The target was the cellobiose-specific IIB component of the PTS system from Bacillota.

Target sequence: MKILLVCAAGMSTSLVAESMQDALSEAEKDWVISAEPSEQFHEVVSEYDVVLLGPQVRFKKDEFQEIAGVNIPVAVINTMDYGRCRGDHILQAAKELYKNKALGART

Starting minibinder sequence: LVEQVESMISILRRLISTMRRIGDPYLELVLTEFKERVEMAKMAIIVENVTSPKEIREASKVLRVYRRALRKLQRMAAESVRRHHQ

Predicted structure:
Amino acid sequence: MKILLVCAAGMSTSLVAESMQDALSEAEKDWVISAEPSEQFHEVVSEYDVVLLGPQVRFKKDEFQEIAGVNIPVAVINTMDYGRCRGDHILQAAKELYKNKALGART
Amino acid sequence: LVEQVESMISILRRLISTMRRIGDPYLELVLTEFKERVEMAKMAIIVENVTSPKEIREASKVLRVYRRALRKLQRMAAESVRRHHQ
Repeated sequence: MKILLVCAAGMSTSLVAESMQDALSEAEKDWVISAEPSEQFHEVVSEYDVVLLGPQVRFKKDEFQEIAGVNIPVAVINTMDYGRCRGDHILQAAKELYKNKALGART
Repeated sequence: LVEQVESMISILRRLISTMRRIGDPYLELVLTEFKERVEMAKMAIIVENVTSPKEIREASKVLRVYRRALRKLQRMAAESVRRHHQ
């Protein structure tokens, strides 16, 4: 699975990416977790399965979901998990988002 | 824990003010975004009532990461000030 993290400058979400990498199981170690600034979103989003936004750019959620299209879910990271850099909680949220997309594809 | 977080926020507030004054909008944005992250950490520690030894150790580990990031940002800010005096 390929997970894109987005914030304004890209630096804040890279801390989260490292924490999420540490939470990956052996079976998940080939997963990709990348942090990018919001300015790069258009250029990179098609390469990813799931997008997580830092709370500071939550107002971009609807815009980014339109750009990502129906096959790439976009959600905002829980503020407390983000502040405490809880990579395990944030990773679980990404898994649930991806899982729910697969279920929603079964119309 | 809260005292450490408030110390970092105070430093960041001053750095942001300096970047605004000298006209470094990129570093102003980076510092502002990091300060907001640290503020979210403060609120999470308070709301989640972090008091057990295990939770304190986990939070302290994250704060050490944030302090290291802060030191890097302080070096970048000092470099920016020197460039604006050159």

All structures and changes in binding were computational predictions, and none was confirmed by measurement.

The first trial made V50Q in a binder loop, where the valine only grazed target R84. With this mutation in the starting design, predicted binding declined. No reliable pose was obtained, and so marginal a contact did not explain the loss.

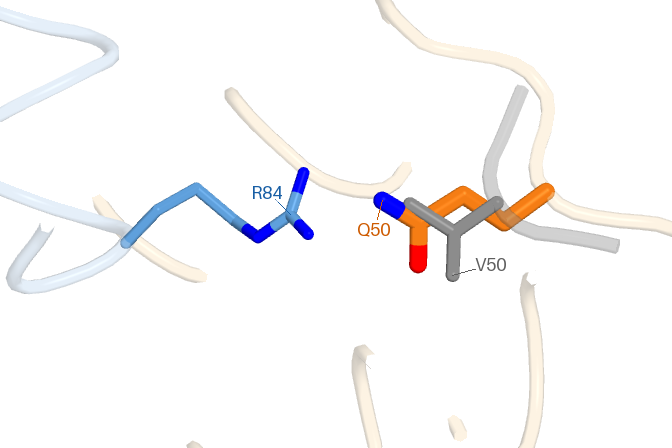
V50Q near target R84, with the old side chain in gray, the new one in orange and target residues in blue. These views use one predicted model apiece and draw its polar contacts as dashes; the discussion ignores those that don't recur across predictions.

Trial 2 combined E33Q/E36Y/A41F in binder helix 2. E33 lay against target C7, A8 and S12, hydrogen-bonded to the backbone of A8 and A9, and bonded to Q56 through its own backbone. E36 touched target Q56, and A41 touched G83. Predicted affinity was severely compromised. The binder could not be placed confidently, and either the lost charges or the added bulk may have been responsible.

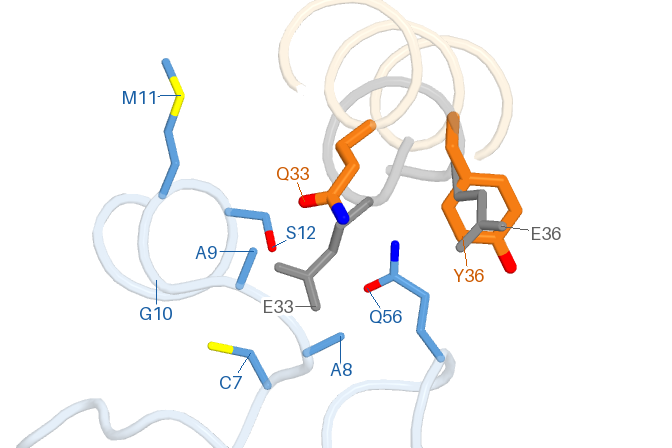
E33Q and E36Y with target C7 to S12 and Q56.

Trial 3 tested E48D/V62F/K72Y. Binder E48 touched target M80 and formed salt bridges with R84 and R86. In helix 3, V62 rested on target R84, while K72 had no lasting contact. The calculation gave weaker binding, with no dependable pose. A shorter aspartate might have struggled to reach the arginines, but its effect was not isolated.

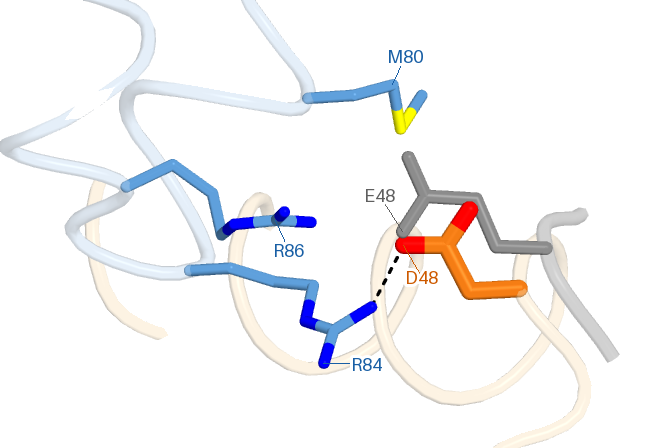
E48D with target M80, R84 and R86.

Trial 4 made E33M alone, replacing the glutamate that bonded to the backbone of target A8 and A9. Predicted binding fell sharply, and the model found no convincing arrangement. Methionine has similar reach but no carboxylate to accept hydrogen bonds from backbone NH groups, which probably mattered at this loop.

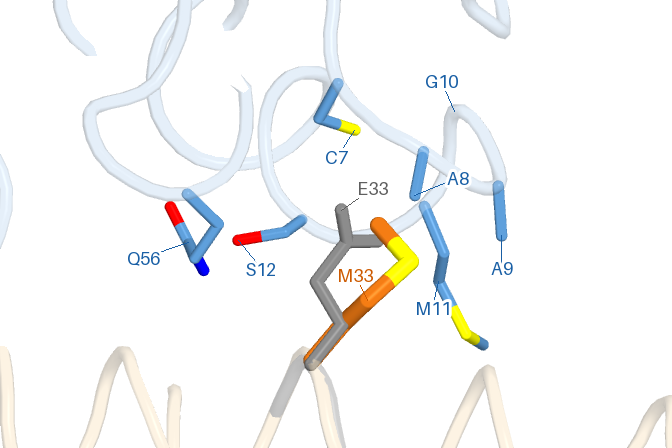
E33M laid onto the earlier pose, with target C7 to S12 and Q56.

Trial 5 introduced R37M/A44K/K72W. Binder R37, in helix 2, hydrogen-bonded to the side chains and backbones of target S12 and Y82 and leaned on Y82. A44 sat against target M80 and R84, and K72 made no steady contact. Modelled affinity was greatly compromised, and the pose was uncertain. A lysine beside target R84 could have been repelled, although the trial did not separate the mutations.

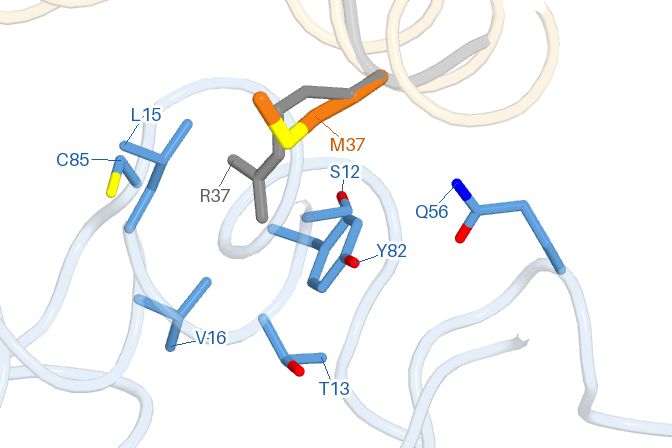
R37M laid onto the earlier pose, with target S12, L15, V16 and Y82.

Trial 6 made M40P/V47H/E48D in helix 2. Binder M40 nestled among target P55, Q56, T79 and Y82, V47 touched M80, and E48 paired with R84 and R86. Much weaker binding was computed, without a trustworthy complex. Proline may have disrupted the helix, though the other mutations could also have contributed.

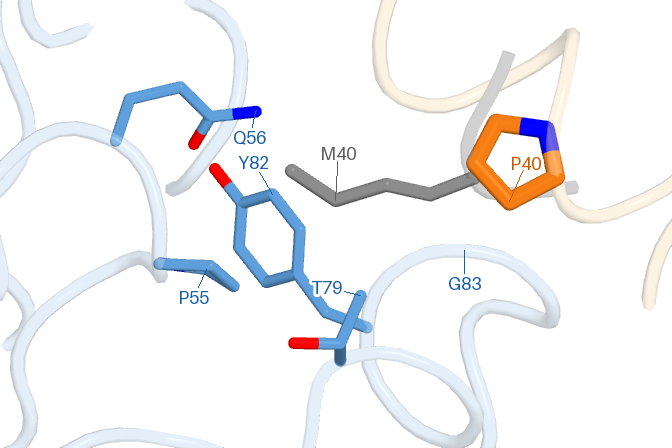
M40P with target P55, Q56, T79 and Y82.

Trial 7 changed only that methionine, with M40K at the site lined by target P55, Q56, T79 and Y82. Predicted binding declined steeply. No pose was reliable, but the result suggested that this partly nonpolar site accepted a charged amine poorly.

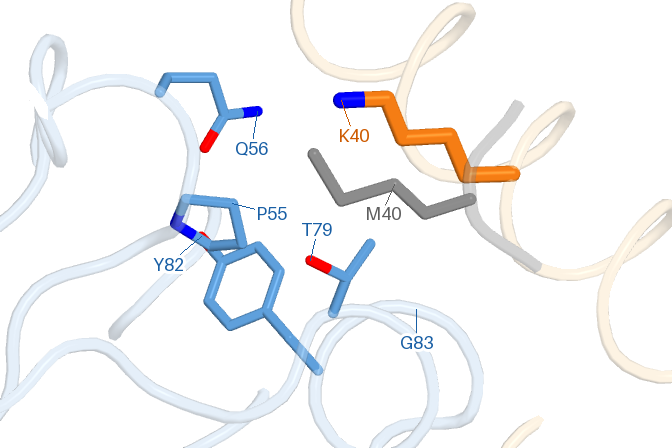
M40K with target P55, Q56, T79 and Y82.

Trial 8 tested A44Y/V62D/V65M. Binder A44 contacted target M80 and R84, V62 contacted R84, and V65 just brushed L15. Predicted affinity was badly compromised, and the binder's position was unresolved. Crowding at position 44 or loss of nonpolar packing at 62 was plausible. The starting design remained the best design so far.

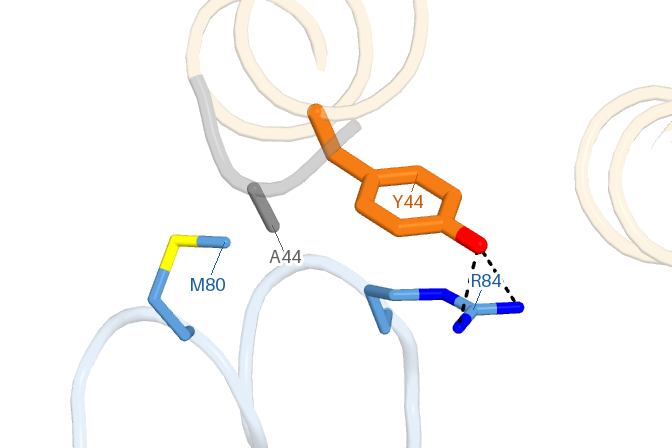
A44Y with target M80 and R84.

Trial 9 made R37Y, replacing the arginine that hydrogen-bonded to target S12 and Y82. The computed result was tighter binding, and the mutation was kept. Y37 packed against target S12, L15, V16 and Y82 and retained a hydrogen bond to the Y82 backbone. Binder E33 also shifted, gaining contact with target A9 and bonds to the G10 and M11 backbone, while losing its packing on A8 and S12 and its bond to Q56. Covering the nonpolar L15 and V16 was a likely source of the gain.

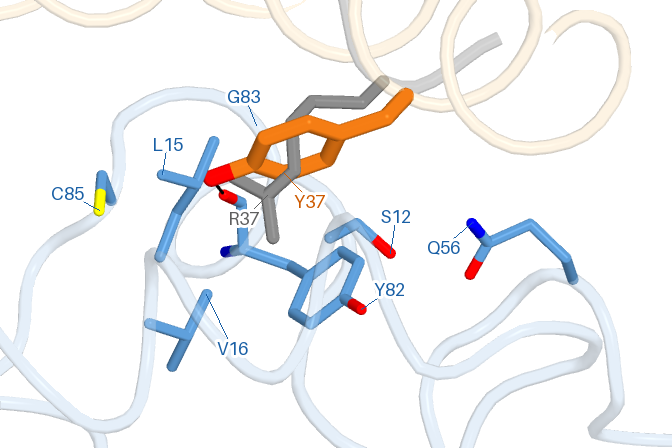
R37Y with target S12, L15, V16 and Y82.

Trial 10 replaced that tyrosine, which spanned target S12, L15, V16 and Y82, with Y37M. When this was introduced into the best design so far, predicted binding improved, and M37 was carried forward. It touched target S12, L15 and Y82 without hydrogen bonding. Binder E33 regained its S12 contact and Q56 bond but lost the bond to G10. A flexible, nonpolar chain apparently fitted better than the ring. Since this design was the start plus R37M, the loss in trial 5 probably arose from A44K, K72W or both.

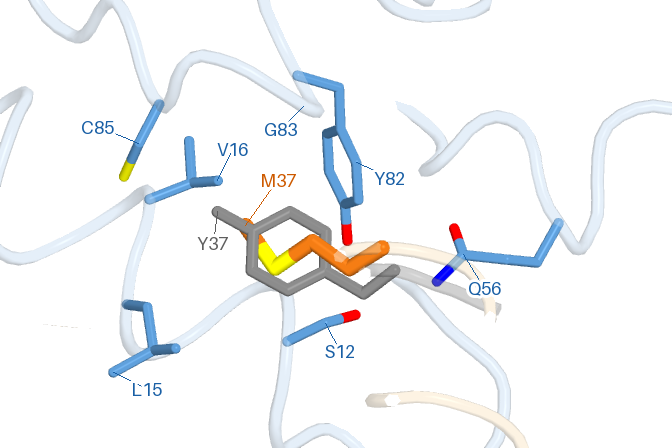
Y37M with target S12, L15, V16 and Y82.

Trial 11 combined F34R/E36Y/M37W in helix 2. Binder F34 lay on target M11 and L15, E36 on Q56, and M37 on S12, L15 and Y82. Modelled affinity dropped drastically, and no credible pose emerged. A charge on the nonpolar M11 and L15 patch, or crowding by the new rings, could have accounted for this.

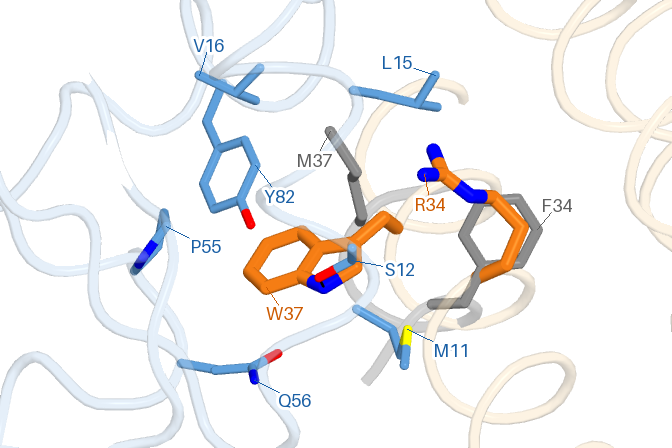
M37W and F34R with target M11, S12, L15 and Y82.

Trial 12 made E36W, at the binder glutamate that touched target Q56. Far weaker binding was computed. W36 still touched Q56, but binder E33 lost its backbone bond to that residue, and M40 lost contact with target P55 and Q56. The large ring seemed to push its neighbors away from the target.

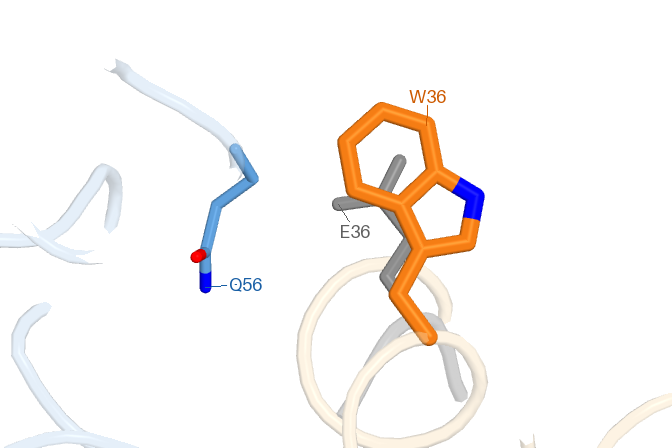
E36W with target Q56.

Trial 13 introduced E33K/V62G/Y66F. Binder E33 now bonded to the backbone of target A8, A9, M11 and S12. V62 touched target R84 and C85, while Y66, in helix 3, touched L15 and C85 and bonded to the G83 backbone. Predicted binding declined heavily, leaving no well-defined complex. Charge reversal at position 33 was a likely cause, but the lost valine packing and tyrosine hydroxyl may have added to it.

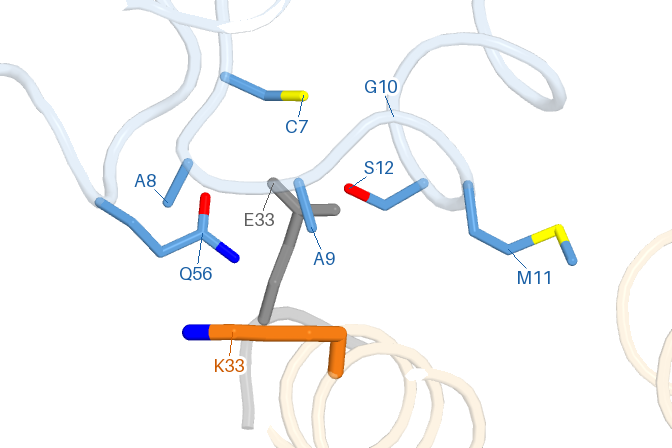
E33K with target C7 to S12 and Q56.

Trial 14 made E33T alone, shortening the side chain that reached into the target loop following C7. Predicted affinity was strongly compromised. T33 kept only its backbone bond to target Q56, while binder F34 lost target M11 and binder M37 lost L15. Threonine was probably too short, and lacked the charge, to anchor this part of the helix.

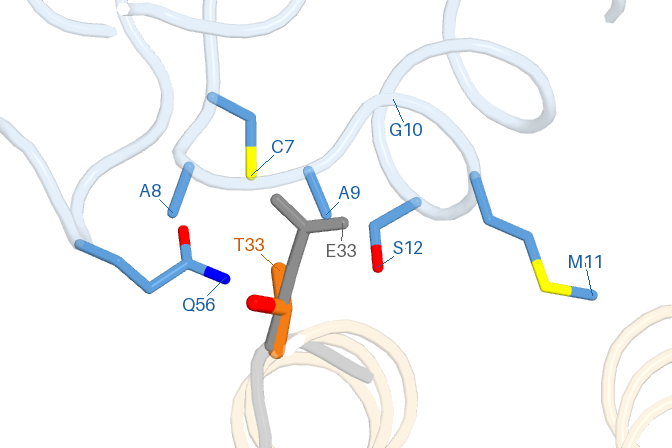
E33T with target C7 to S12 and Q56.

Trial 15 tested Y26R/A59V/A69Q. Binder Y26, in helix 2, had no steady target contact. In helix 3, A59 grazed target R84, and A69 grazed M11 and L15. Tighter binding was computed, and all three mutations were retained. R26 made no lasting contact and V59 remained marginal, whereas Q69 packed against target M11. That contact may have helped, but no variant isolated it.

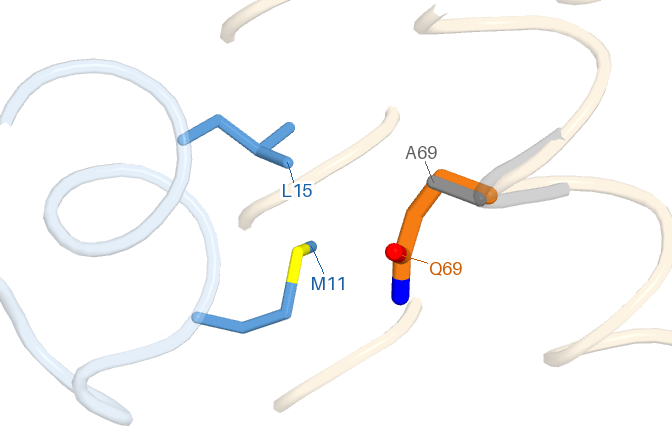
A69Q with target M11 and L15.

Trial 16 made M37Q, where the methionine touched target S12, L15 and Y82. With this mutation in the best design so far, predicted binding declined. Q37 touched S12 and Y82 and bonded to the S12 backbone, and binder E33 gained a bond to S12, but position 37 no longer contacted L15. The added hydrogen bonds apparently did not compensate for the lost nonpolar packing, in line with the earlier preference for tyrosine and methionine over arginine.

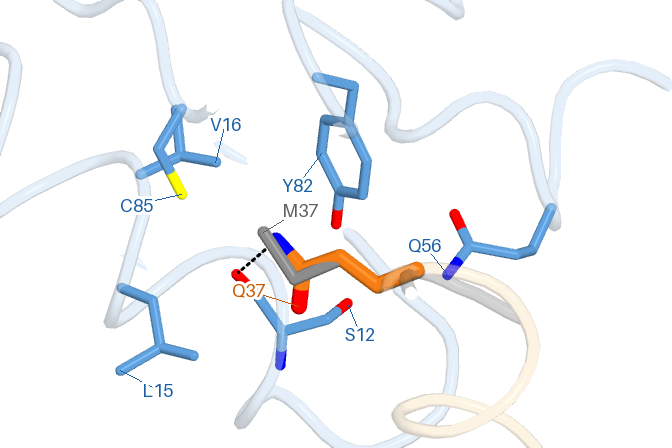
M37Q with target S12, L15 and Y82.

The best design overall came from trial 15 and carried Y26R/R37M/A59V/A69Q. It had a confidently modelled interface and was predicted to bind far better than the start.

Final sequence: LVEQVESMISILRRLISTMRRIGDPRLELVLTEFKEMVEMAKMAIIVENVTSPKEIREVSKVLRVYRRQLRKLQRMAAESVRRHHQ

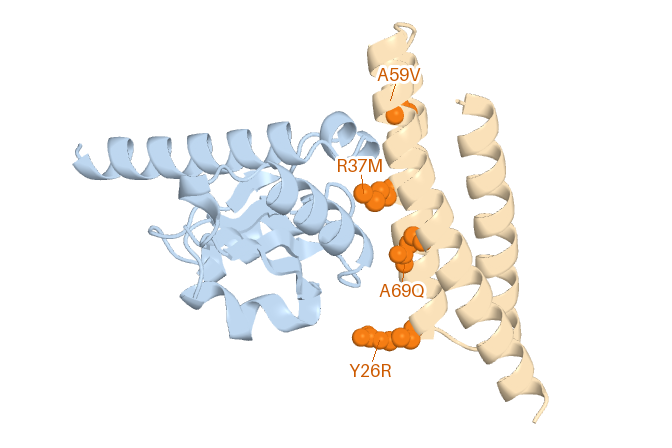
The final complex, with the target in pale blue, the binder in pale orange and side chains that differ from the start as orange spheres.

Against this target, the predictions favored a binder glutamate at position 33, bonded to the target backbone from A8 to S12, and nonpolar side chains at 37 and 40. Methionine did best at 37, covering target L15 and Y82, and M40 fitted against target P55, Q56, T79 and Y82. Single mutations argued against methionine or threonine at 33, arginine or glutamine at 37, lysine at 40, tryptophan at 36 and glutamine at 50.

With less certainty, because they were changed only in combination, the predictions favored keeping binder F34 on target M11 and L15, small residues at 41 and 44, E48 paired with target R84 and R86, and V47, V62 and Y66 along the target segment from M80 to C85. Extra packing on target M11, as supplied by binder Q69, was possibly useful.